Substitutions in an antibody Fv against a GIY-YIG domain protein

The target was a GIY-YIG domain-containing protein from Gammaproteobacteria: MSERALSKASVPAREGRLWHLYVVETASRTLYTGITTDVARRLAEHAAGRGAKALRGKGPLTLRHSEPVGEHGEALRREAEIKRLSAARKRAWLARVQR

The starting heavy and light chains, each numbered sequentially, were: VH: EVQLQESGPSLVKPSQTLSLTCSVTGDSITNGLWSWIRKFPGNKLEYMGYILYSGSTRYHPSLKSRISITRDTSKNQYYLQLNSVTTEDTATYYCARGTILYWGQGTSVTVSS VL: DIVLTQSPATLSVTPGDSVSLSCRASQSIMTPLHWYQQKSHESPRLLIKYASQSASGIPSRFSGSGSGTDFTLSINSVETEDFGMYFCQQSASQLYTFGGGTKLEIK

Computed backbone of the complex, before any changes:
């Protein structure tokens, strides 16, 4: 019984890394949309000025929404979809998903 | 005006499969996250699992061998199947939308011979 | 899994009292912690989202606080309609979990 065969038989297929879509609100009430595999880590990076250039100096940041999406490619498509929304439409979307 | 309505049998015999339907109106199940939750006698809640807009699912580890969540986007419905039920599966079952949960009305299911 | 421990299990109070309900997470979760109220024969209703943000239409006497592991739901001047079950729920991990609940009842 080969070691390689036992390894394959005993290790179930694992799911891909789960990406999340998140939305933060700046102190001036603007909304920023991003994706990450770890929302807490990414928010800490933004707050420390090590994240997105657009968020530097815009604190305090408030997490308004977070949702799982799936694989990285799926998350990129979702991010693009949400980023195309006008500010007004993005706020309407947030209100709908959080009712 | 999103509404979620659970339907299915109220009584199931041990060892059978519990099958429930969530009918959704006012929103498309091809958006967001759709879940099943149950409340046991004694007011304890268990999050059973969800199906994402992509069709991907995640299940509670204790149920993973017995649970299946599926959907029919043409009917705007999603489904719970729970195999090999026992009296411990007696609960009120809810469907719910989203990460912050918007709950259906709930349906009571008793597992008894 | 992230375990949420709610305390107390039962809280007996007189209308007009102010109360605090605790939810403690077994590991740090930031702010994706949500509070629900469930009255007899009703579905749960969202009160507080993301630890401290009030849900639409919720009376101002309900407020939430906390981040990380320790979370509190506060009810300022309890009204008779507030009696029932209260649950916390986390959405920080891949699979969400609930606390064991706190029953708020009339003394």
């Amino acid at each position: 019984m080969s070691e390689r065969a036992l390894s394959k038989a005993s290790v179930p297929a694992r799911e891909g890394r789960l990406w999340h879509l998140y939305v933060v609100e700046t102190a001036s009430r603007t909304l920023y949309t991003g994706i990450t595999t770890d929302v807490a880590r990414r928010l800490a990076e933004h707050a420390a000025g090590r994240g997105a250039k657009a968020l530097r100096g815009k604190g305090p940041l408030t997490l308004r929404h977070s949702e799982p999406v799936g694989e990285h490619g799926e998350a990129l498509r979702r991010e693009a979809e949400i980023k195309r929304l006008s500010a007004a439409r993005k706020r309407a979307w947030l209100a709908r998903v959080q009712r | 005006e999103v509404q979620l309505q659970e339907s299915g049998p109220s009584l199931v015999k041990p060892s059978q499969t519990l099958s429930l339907t969530c009918s959704v109106t006012g929103d498309s199940i091809t958006n967001g996250l759709w879940s099943w939750i149950r409340k046991f006698p004694g007011n304890k809640l268990e999050y059973m699992g969800y199906i994402l807009y992509s069709g991907s699912t995640r299940y509670h580890p204790s149920l993973k061998s017995r649970i299946s969540i599926t959907r029919d986007t043409s009917k705007n419905q999603y489904y719970l199947q729970l195999n090999s039920v026992t009296t411990e599966d007696t609960a009120t079952y809810y469907c719910a939308r989203g990460t912050i949960l918007y709950w259906g009305q709930g349906t009571s299911v008793t597992v008894s011979s | 899994d992230i375990v949420l421990t709610q305390s107390p299990a039962t809280l007996s109070v007189t209308p007009g009292d102010s109360v605090s309900l605790s939810c403690r997470a077994s590991q740090s979760i930031m702010t994706p912690l949500h509070w629900y109220q469930q009255k007899s024969h009703e579905s749960p209703r969202l009160l507080i989202k993301y630890a401290s943000q009030s849900a639409s239409g919720i009376p101002s006497r309900f407020s939430g606080s906390g981040s990380g592991t320790d979370f509190t739901l506060s009810i300022n001047s309890v009204e008779t309609e507030d009696f029932g079950m209260y649950f916390c729920q986390q959405s920080a991990s891949q699979l969400y979990t609930f606390g064991g609940g706190t029953k708020l009842e009339i003394k």

Every structure and binding effect described here was predicted by computation, and none was measured.

1. We begin with heavy Thr99→Arg, in CDR-H3, where the threonine hydrogen-bonded to the backbone of target Ser66. Had this substitution been adopted, the starting template would have remained by far the better predicted binder. The mutant could not be placed with confidence, so we can only suspect that arginine was too long to fit beside the target's strand.

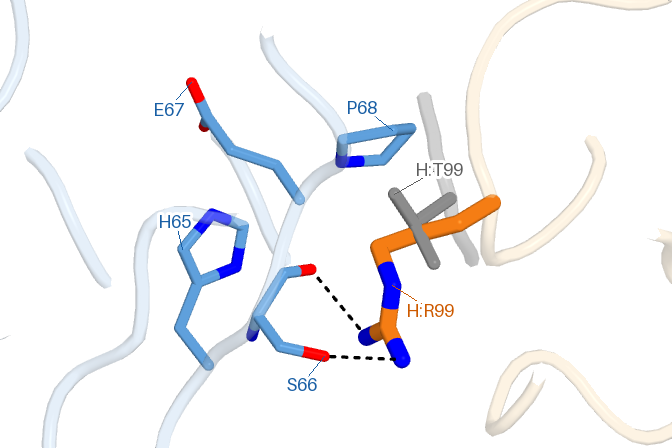
Heavy Thr99→Arg near target Ser66 and Glu67, with the old side chain gray, the new one orange and target residues blue. Here and below, any dashes link polar atoms that lie close in one sampled model; a bond that most other predictions lack is treated as absent in the text.

2. This mutant paired heavy Thr99→Met with heavy Leu52→Ala, in CDR-H2, where the leucine rested against target Pro68. Put simply, it was predicted to stick much less tightly. Again no reliable pose emerged. Both replacements of Thr99 were long, hinting at limited room, though Ala52 may have shared the blame.

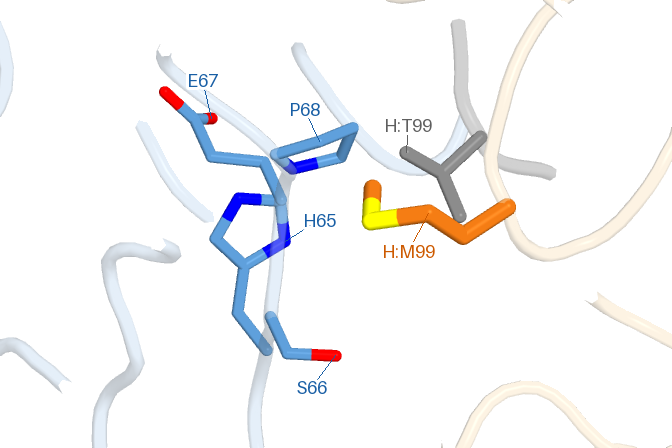
Heavy Thr99→Met near target His65, Ser66 and Glu67.

3. Heavy Tyr53→Arg replaced a CDR-H2 ring that leaned on target Val69. With the template as baseline, predicted affinity rose. The arginine formed a salt bridge with target Glu81, which apparently outweighed both the nearby positive charge of target Arg78 and a lost hydrogen bond from heavy Arg97 to the backbone of target Arg96. This mutant became the template.

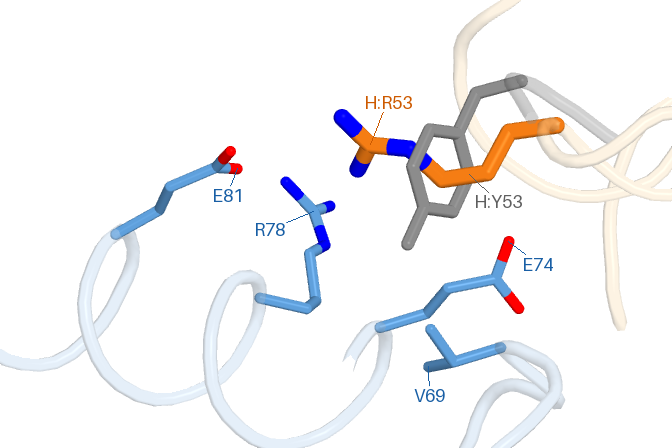
Heavy Tyr53→Arg with target Val69, Arg78 and Glu81.

4. Heavy Leu52→Ala returned with heavy Arg58→Asn. Leu52 lay against target Pro68, while Arg58, originally salt-bridged to target Glu15, now only grazed Glu15, Gly16 and Leu18. Modelled engagement of the target waned. Ala52 still reached Pro68, but Asn58 made no lasting contact, and light Gln94 left target Leu18. Shorter side chains may have loosened this edge, despite new packing by heavy Tyr50 and Arg53.

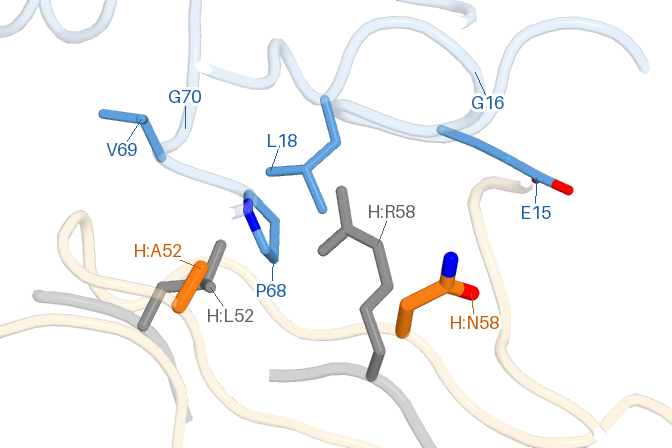
Heavy Leu52→Ala and Arg58→Asn with target Glu15, Leu18 and Pro68.

5. Heavy Leu52→Phe, over target Pro68, accompanied light Gln53→Arg, in CDR-L2, where the glutamine hydrogen-bonded to the backbone of target Leu63. The computed outcome was a destabilized complex. Phe52 spread across target Leu18, Pro68, Val69 and Gly70, while light Arg53 met the like-charged target Arg64. The pose shifted, trading the holds on target Ser66 by heavy Thr99, and on Gln98, for contacts elsewhere. Bulk, repulsion or both could have been responsible.

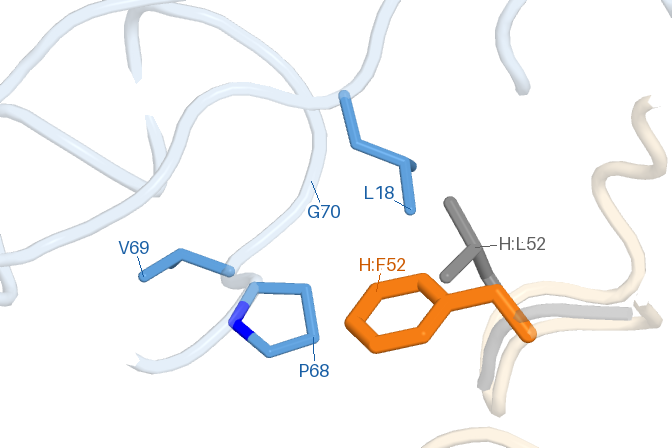
Heavy Leu52→Phe with target Leu18, Pro68 and Val69, the old binder overlaid on the new pose.

6. Next came heavy Tyr50→Trp and light Tyr50→Ser. The heavy tyrosine brushed target Leu18 and Pro68; the light one covered Leu63, Arg64 and His65 and hydrogen-bonded to the Ser66 backbone. Had we accepted these, the template would have been the far better predicted binder. Trp50 settled against Leu18, but Ser50 scarcely reached Leu63, and contacts with target Gln98 disappeared. Losing the light-chain ring was the likelier cause.

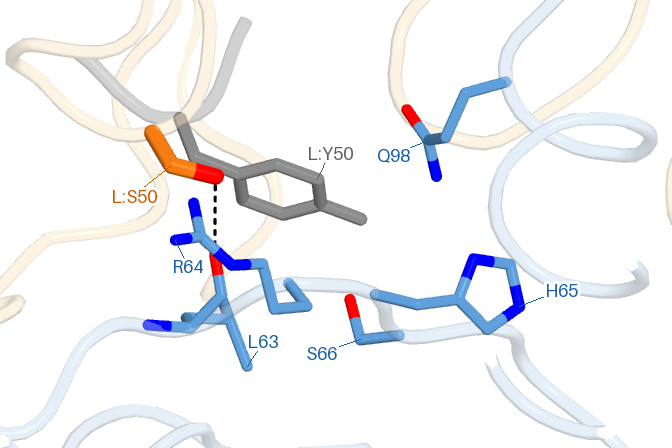
Light Tyr50→Ser with target Leu63, Arg64, His65 and Ser66.

7. Heavy Tyr102→Asn changed a ring lying against target Arg99, and light Gln53→His changed the partner of the target Leu63 backbone. In short, the mutant was expected to stick less tightly. Asn102 made no stable contact, and His53 only skimmed target Thr62. A new hydrogen bond from heavy Ser54 to target Glu74 apparently did not compensate.

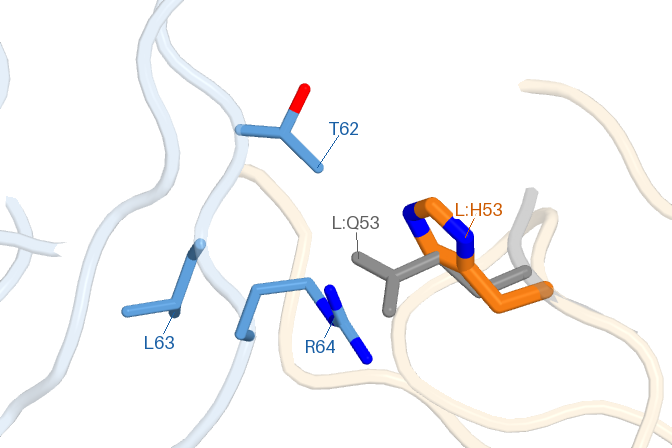
Light Gln53→His with target Thr62, Leu63 and Arg64.

8. Heavy Tyr50→Pro and Leu52→Ile altered two residues by target Pro68, the first touching it lightly and the second firmly. Relative to the template, predicted affinity fell sharply. Pro50 made no lasting contact, Ile52 met target Pro68 and Val69, and the pose shifted. Proline, which restricts the backbone, may have distorted the base of CDR-H2.

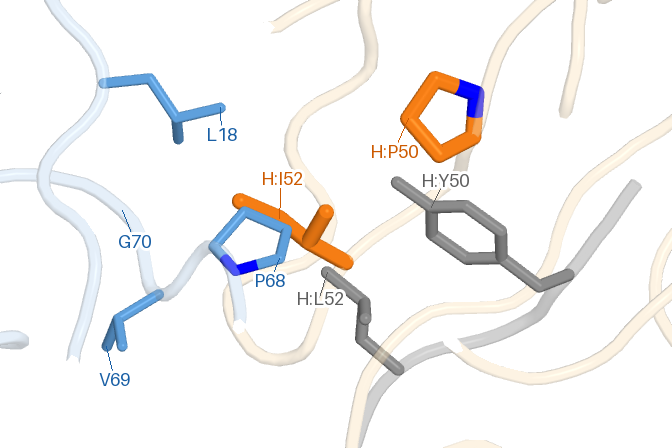
Heavy Leu52→Ile and Tyr50→Pro with target Leu18, Pro68 and Val69.

9. Heavy Arg58→Asp reversed a charge at the fringe of target Glu15, while light Lys49→Asn replaced a framework residue that lay against target Gln98 and hydrogen-bonded to it. Predicted engagement waned severely. Asp58 held nothing, and Asn49 hardly reached Gln98. The lost bond, or an acid facing Glu15, could explain this.

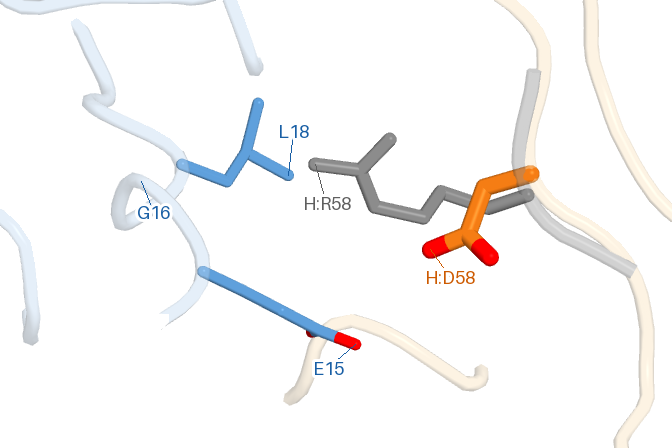
Heavy Arg58→Asp with target Glu15, Gly16 and Leu18.

10. Heavy Asn31→Phe and Gly32→Ile changed two CDR-H1 residues with no persistent target contact. The modelled outcome was a greatly stabilized complex. Phe31 nestled against target Trp93, Arg96 and Val97, and Ile32 also met Val97. Heavy Asp27 gained a salt bridge with Arg96, while heavy Tyr50 and Arg53 packed against target Pro68 and Arg78, respectively. Covering the helix's hydrophobic face probably drove the gain, though neither substitution was tested alone. Both entered the template.

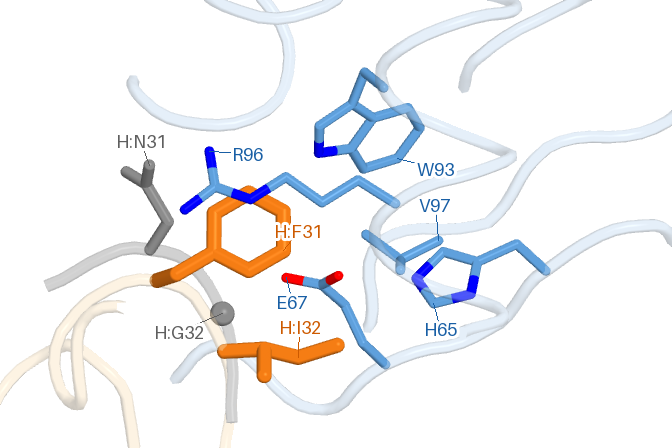
Heavy Asn31→Phe and Gly32→Ile with target Trp93, Arg96 and Val97.

11. Heavy Gly55→Ala altered a residue without regular target contact, and heavy Tyr102→Phe one that now just brushed target Arg99. Had these gone ahead, the template would have been roughly matched as a predicted binder. Ala55 stayed clear and Phe102 lay against Arg99, suggesting that the hydroxyl mattered little. We kept the template.

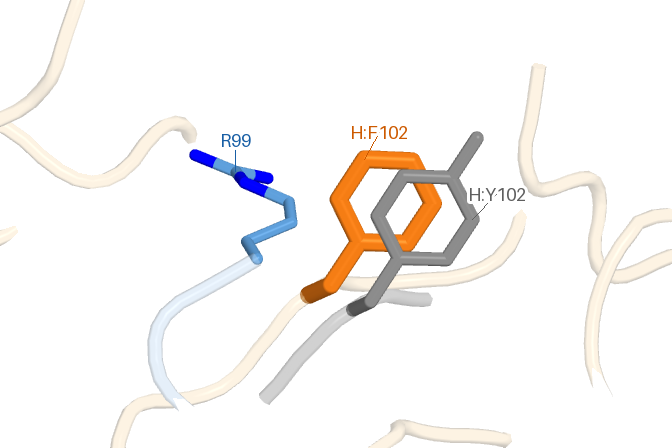
Heavy Tyr102→Phe beside target Arg99.

12. Heavy Leu101→Arg replaced a CDR-H3 residue with no sustained target contact. Simply put, the mutant was predicted to hold less tightly. Arg101 reached target Arg99, but heavy Thr99 lost its bond to target Ser66 and heavy Ile100 left target Gln98. The leucine may have supported the loop's shape.

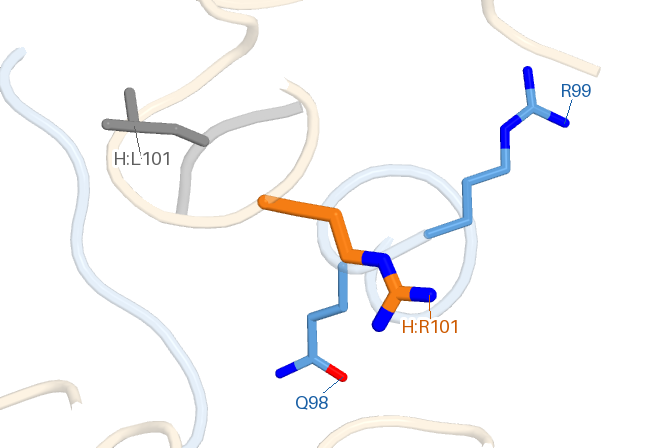
Heavy Leu101→Arg with target Gln98 and Arg99.

13. Heavy Phe31→Tyr added a hydroxyl to the ring against target Trp93, Arg96 and Val97, and light Gln53→Arg again replaced the partner of the target Leu63 backbone. Against the template, computed affinity dropped. Tyr31 swapped packing on Trp93 for a hydrogen bond. Light Arg53 bonded to the backbone of target Arg64 but again sat near its positive charge. Either change could have been costly.

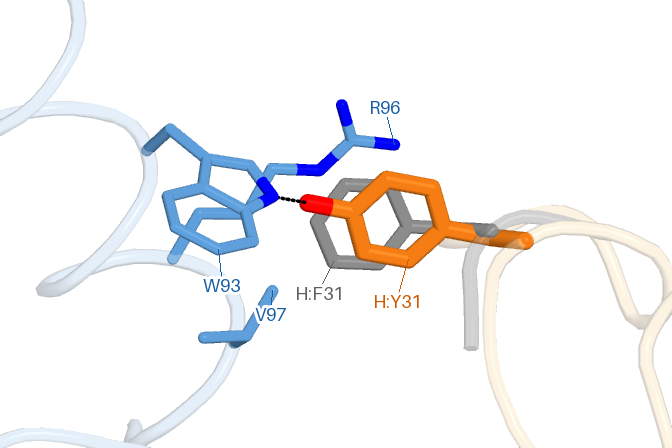
Heavy Phe31→Tyr with target Trp93, Arg96 and Val97.

14. Heavy Tyr50→Gly removed a ring now resting on target Pro68. Modelled engagement persisted essentially unchanged, and the template stayed. Glycine made no lasting contact, so the ring seemed dispensable. The earlier losses involving this position more likely came from the particular replacements or their companion substitutions.

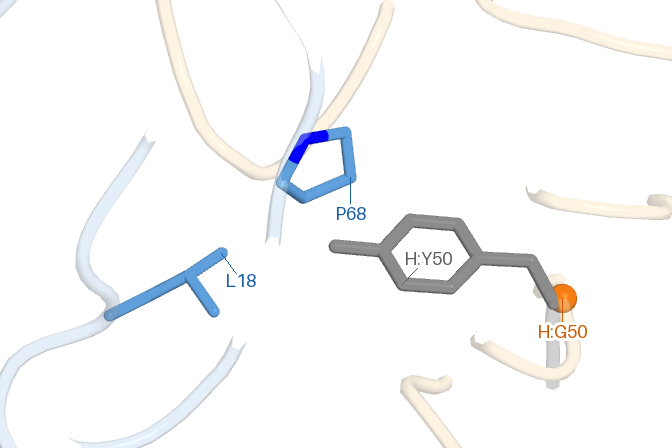
Heavy Tyr50→Gly with target Leu18 and Pro68.

15. Heavy Ile100→His changed a residue against target Gln98, and light Pro32→Ile a CDR-L1 residue against target Leu63. The predicted outcome was a more stable complex. His100 kept the Gln98 contact, while light Ile32 held Leu63 and added target Val39 and Ala40. Fuller hydrophobic packing was a plausible reason, though histidine may have contributed. Both joined the template.

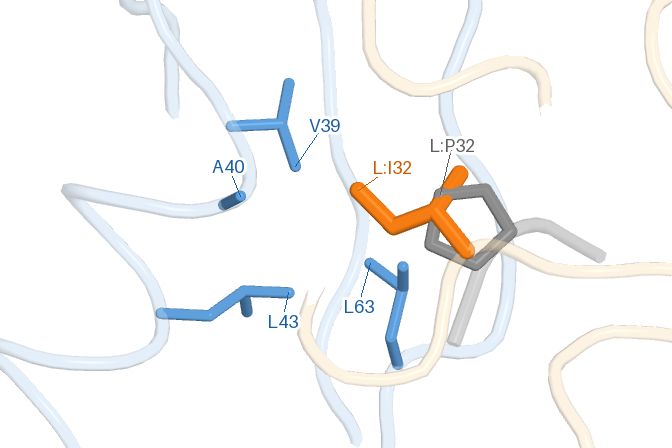
Light Pro32→Ile with target Val39, Ala40 and Leu63.

16. Heavy Ser28→Met and Tyr102→Ser changed residues that skimmed target Arg96 and Arg99, respectively. Had we adopted them, the template would have been about equalled in predicted binding, so it stayed. Met28 remained peripheral, and Ser102 hydrogen-bonded to the Arg99 backbone. Position 102 appeared tolerant, pointing tentatively to light His53 for the loss in mutant 7.

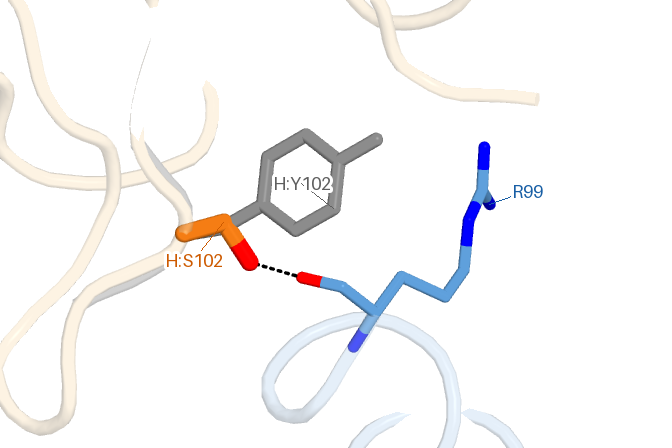
Heavy Tyr102→Ser beside target Arg99.

17. Light Ser28→Ile changed a CDR-L1 residue that grazed target Ala40. Put plainly, the mutant was expected to stick much as before. Isoleucine also only grazed Ala40, probably too distant to bury useful surface, and was not retained.

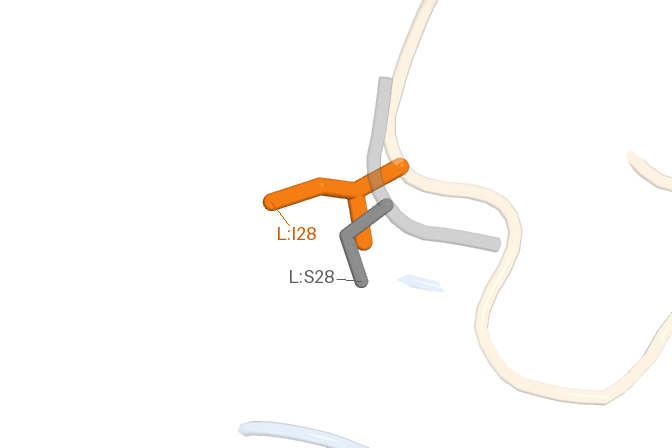
Light Ser28→Ile, with no target residue close enough to be drawn.

The best design was mutant 15, carrying heavy Asn31→Phe, Gly32→Ile, Tyr53→Arg and Ile100→His, plus light Pro32→Ile. It had a confidently modelled interface and was predicted to bind far better than the start.

Its sequences were: VH: EVQLQESGPSLVKPSQTLSLTCSVTGDSITFILWSWIRKFPGNKLEYMGYILRSGSTRYHPSLKSRISITRDTSKNQYYLQLNSVTTEDTATYYCARGTHLYWGQGTSVTVSS VL: DIVLTQSPATLSVTPGDSVSLSCRASQSIMTILHWYQQKSHESPRLLIKYASQSASGIPSRFSGSGSGTDFTLSINSVETEDFGMYFCQQSASQLYTFGGGTKLEIK

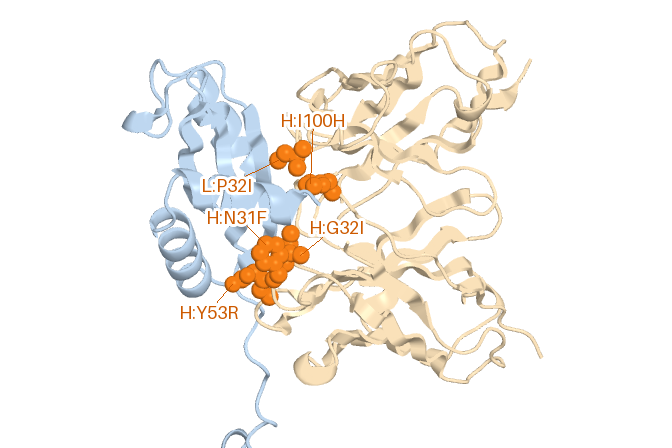
The final complex, with the target pale blue, the binder pale orange and side chains differing from the start as orange spheres.

So what did this target want? The predictions favored hydrophobic cover on two patches: heavy Phe31 and Ile32 over target Trp93 and Val97, and light Met30 and Ile32 around target Val39, Ala40, Leu43 and Leu63. They also favored complementary charges, with heavy Arg53 facing target Glu81 and heavy Asp27 facing target Arg96.

Along the target strand from Leu63 to Pro68, they favored keeping aromatic light Tyr50, neutral polar light Gln53, small heavy Thr99 and aliphatic heavy Leu52, with light Lys49 and heavy His100 holding target Gln98 nearby. Much of that evidence came from paired substitutions. Heavy 28, 55 and 102 and light 28 tolerated changes without predicted gain, as did heavy 50 with glycine.

The predictions argued against arginine at heavy 99 or 101 and, less certainly, against methionine at heavy 99, proline at heavy 50, an acid at heavy 58, and a positive charge at light 53 beside target Arg64.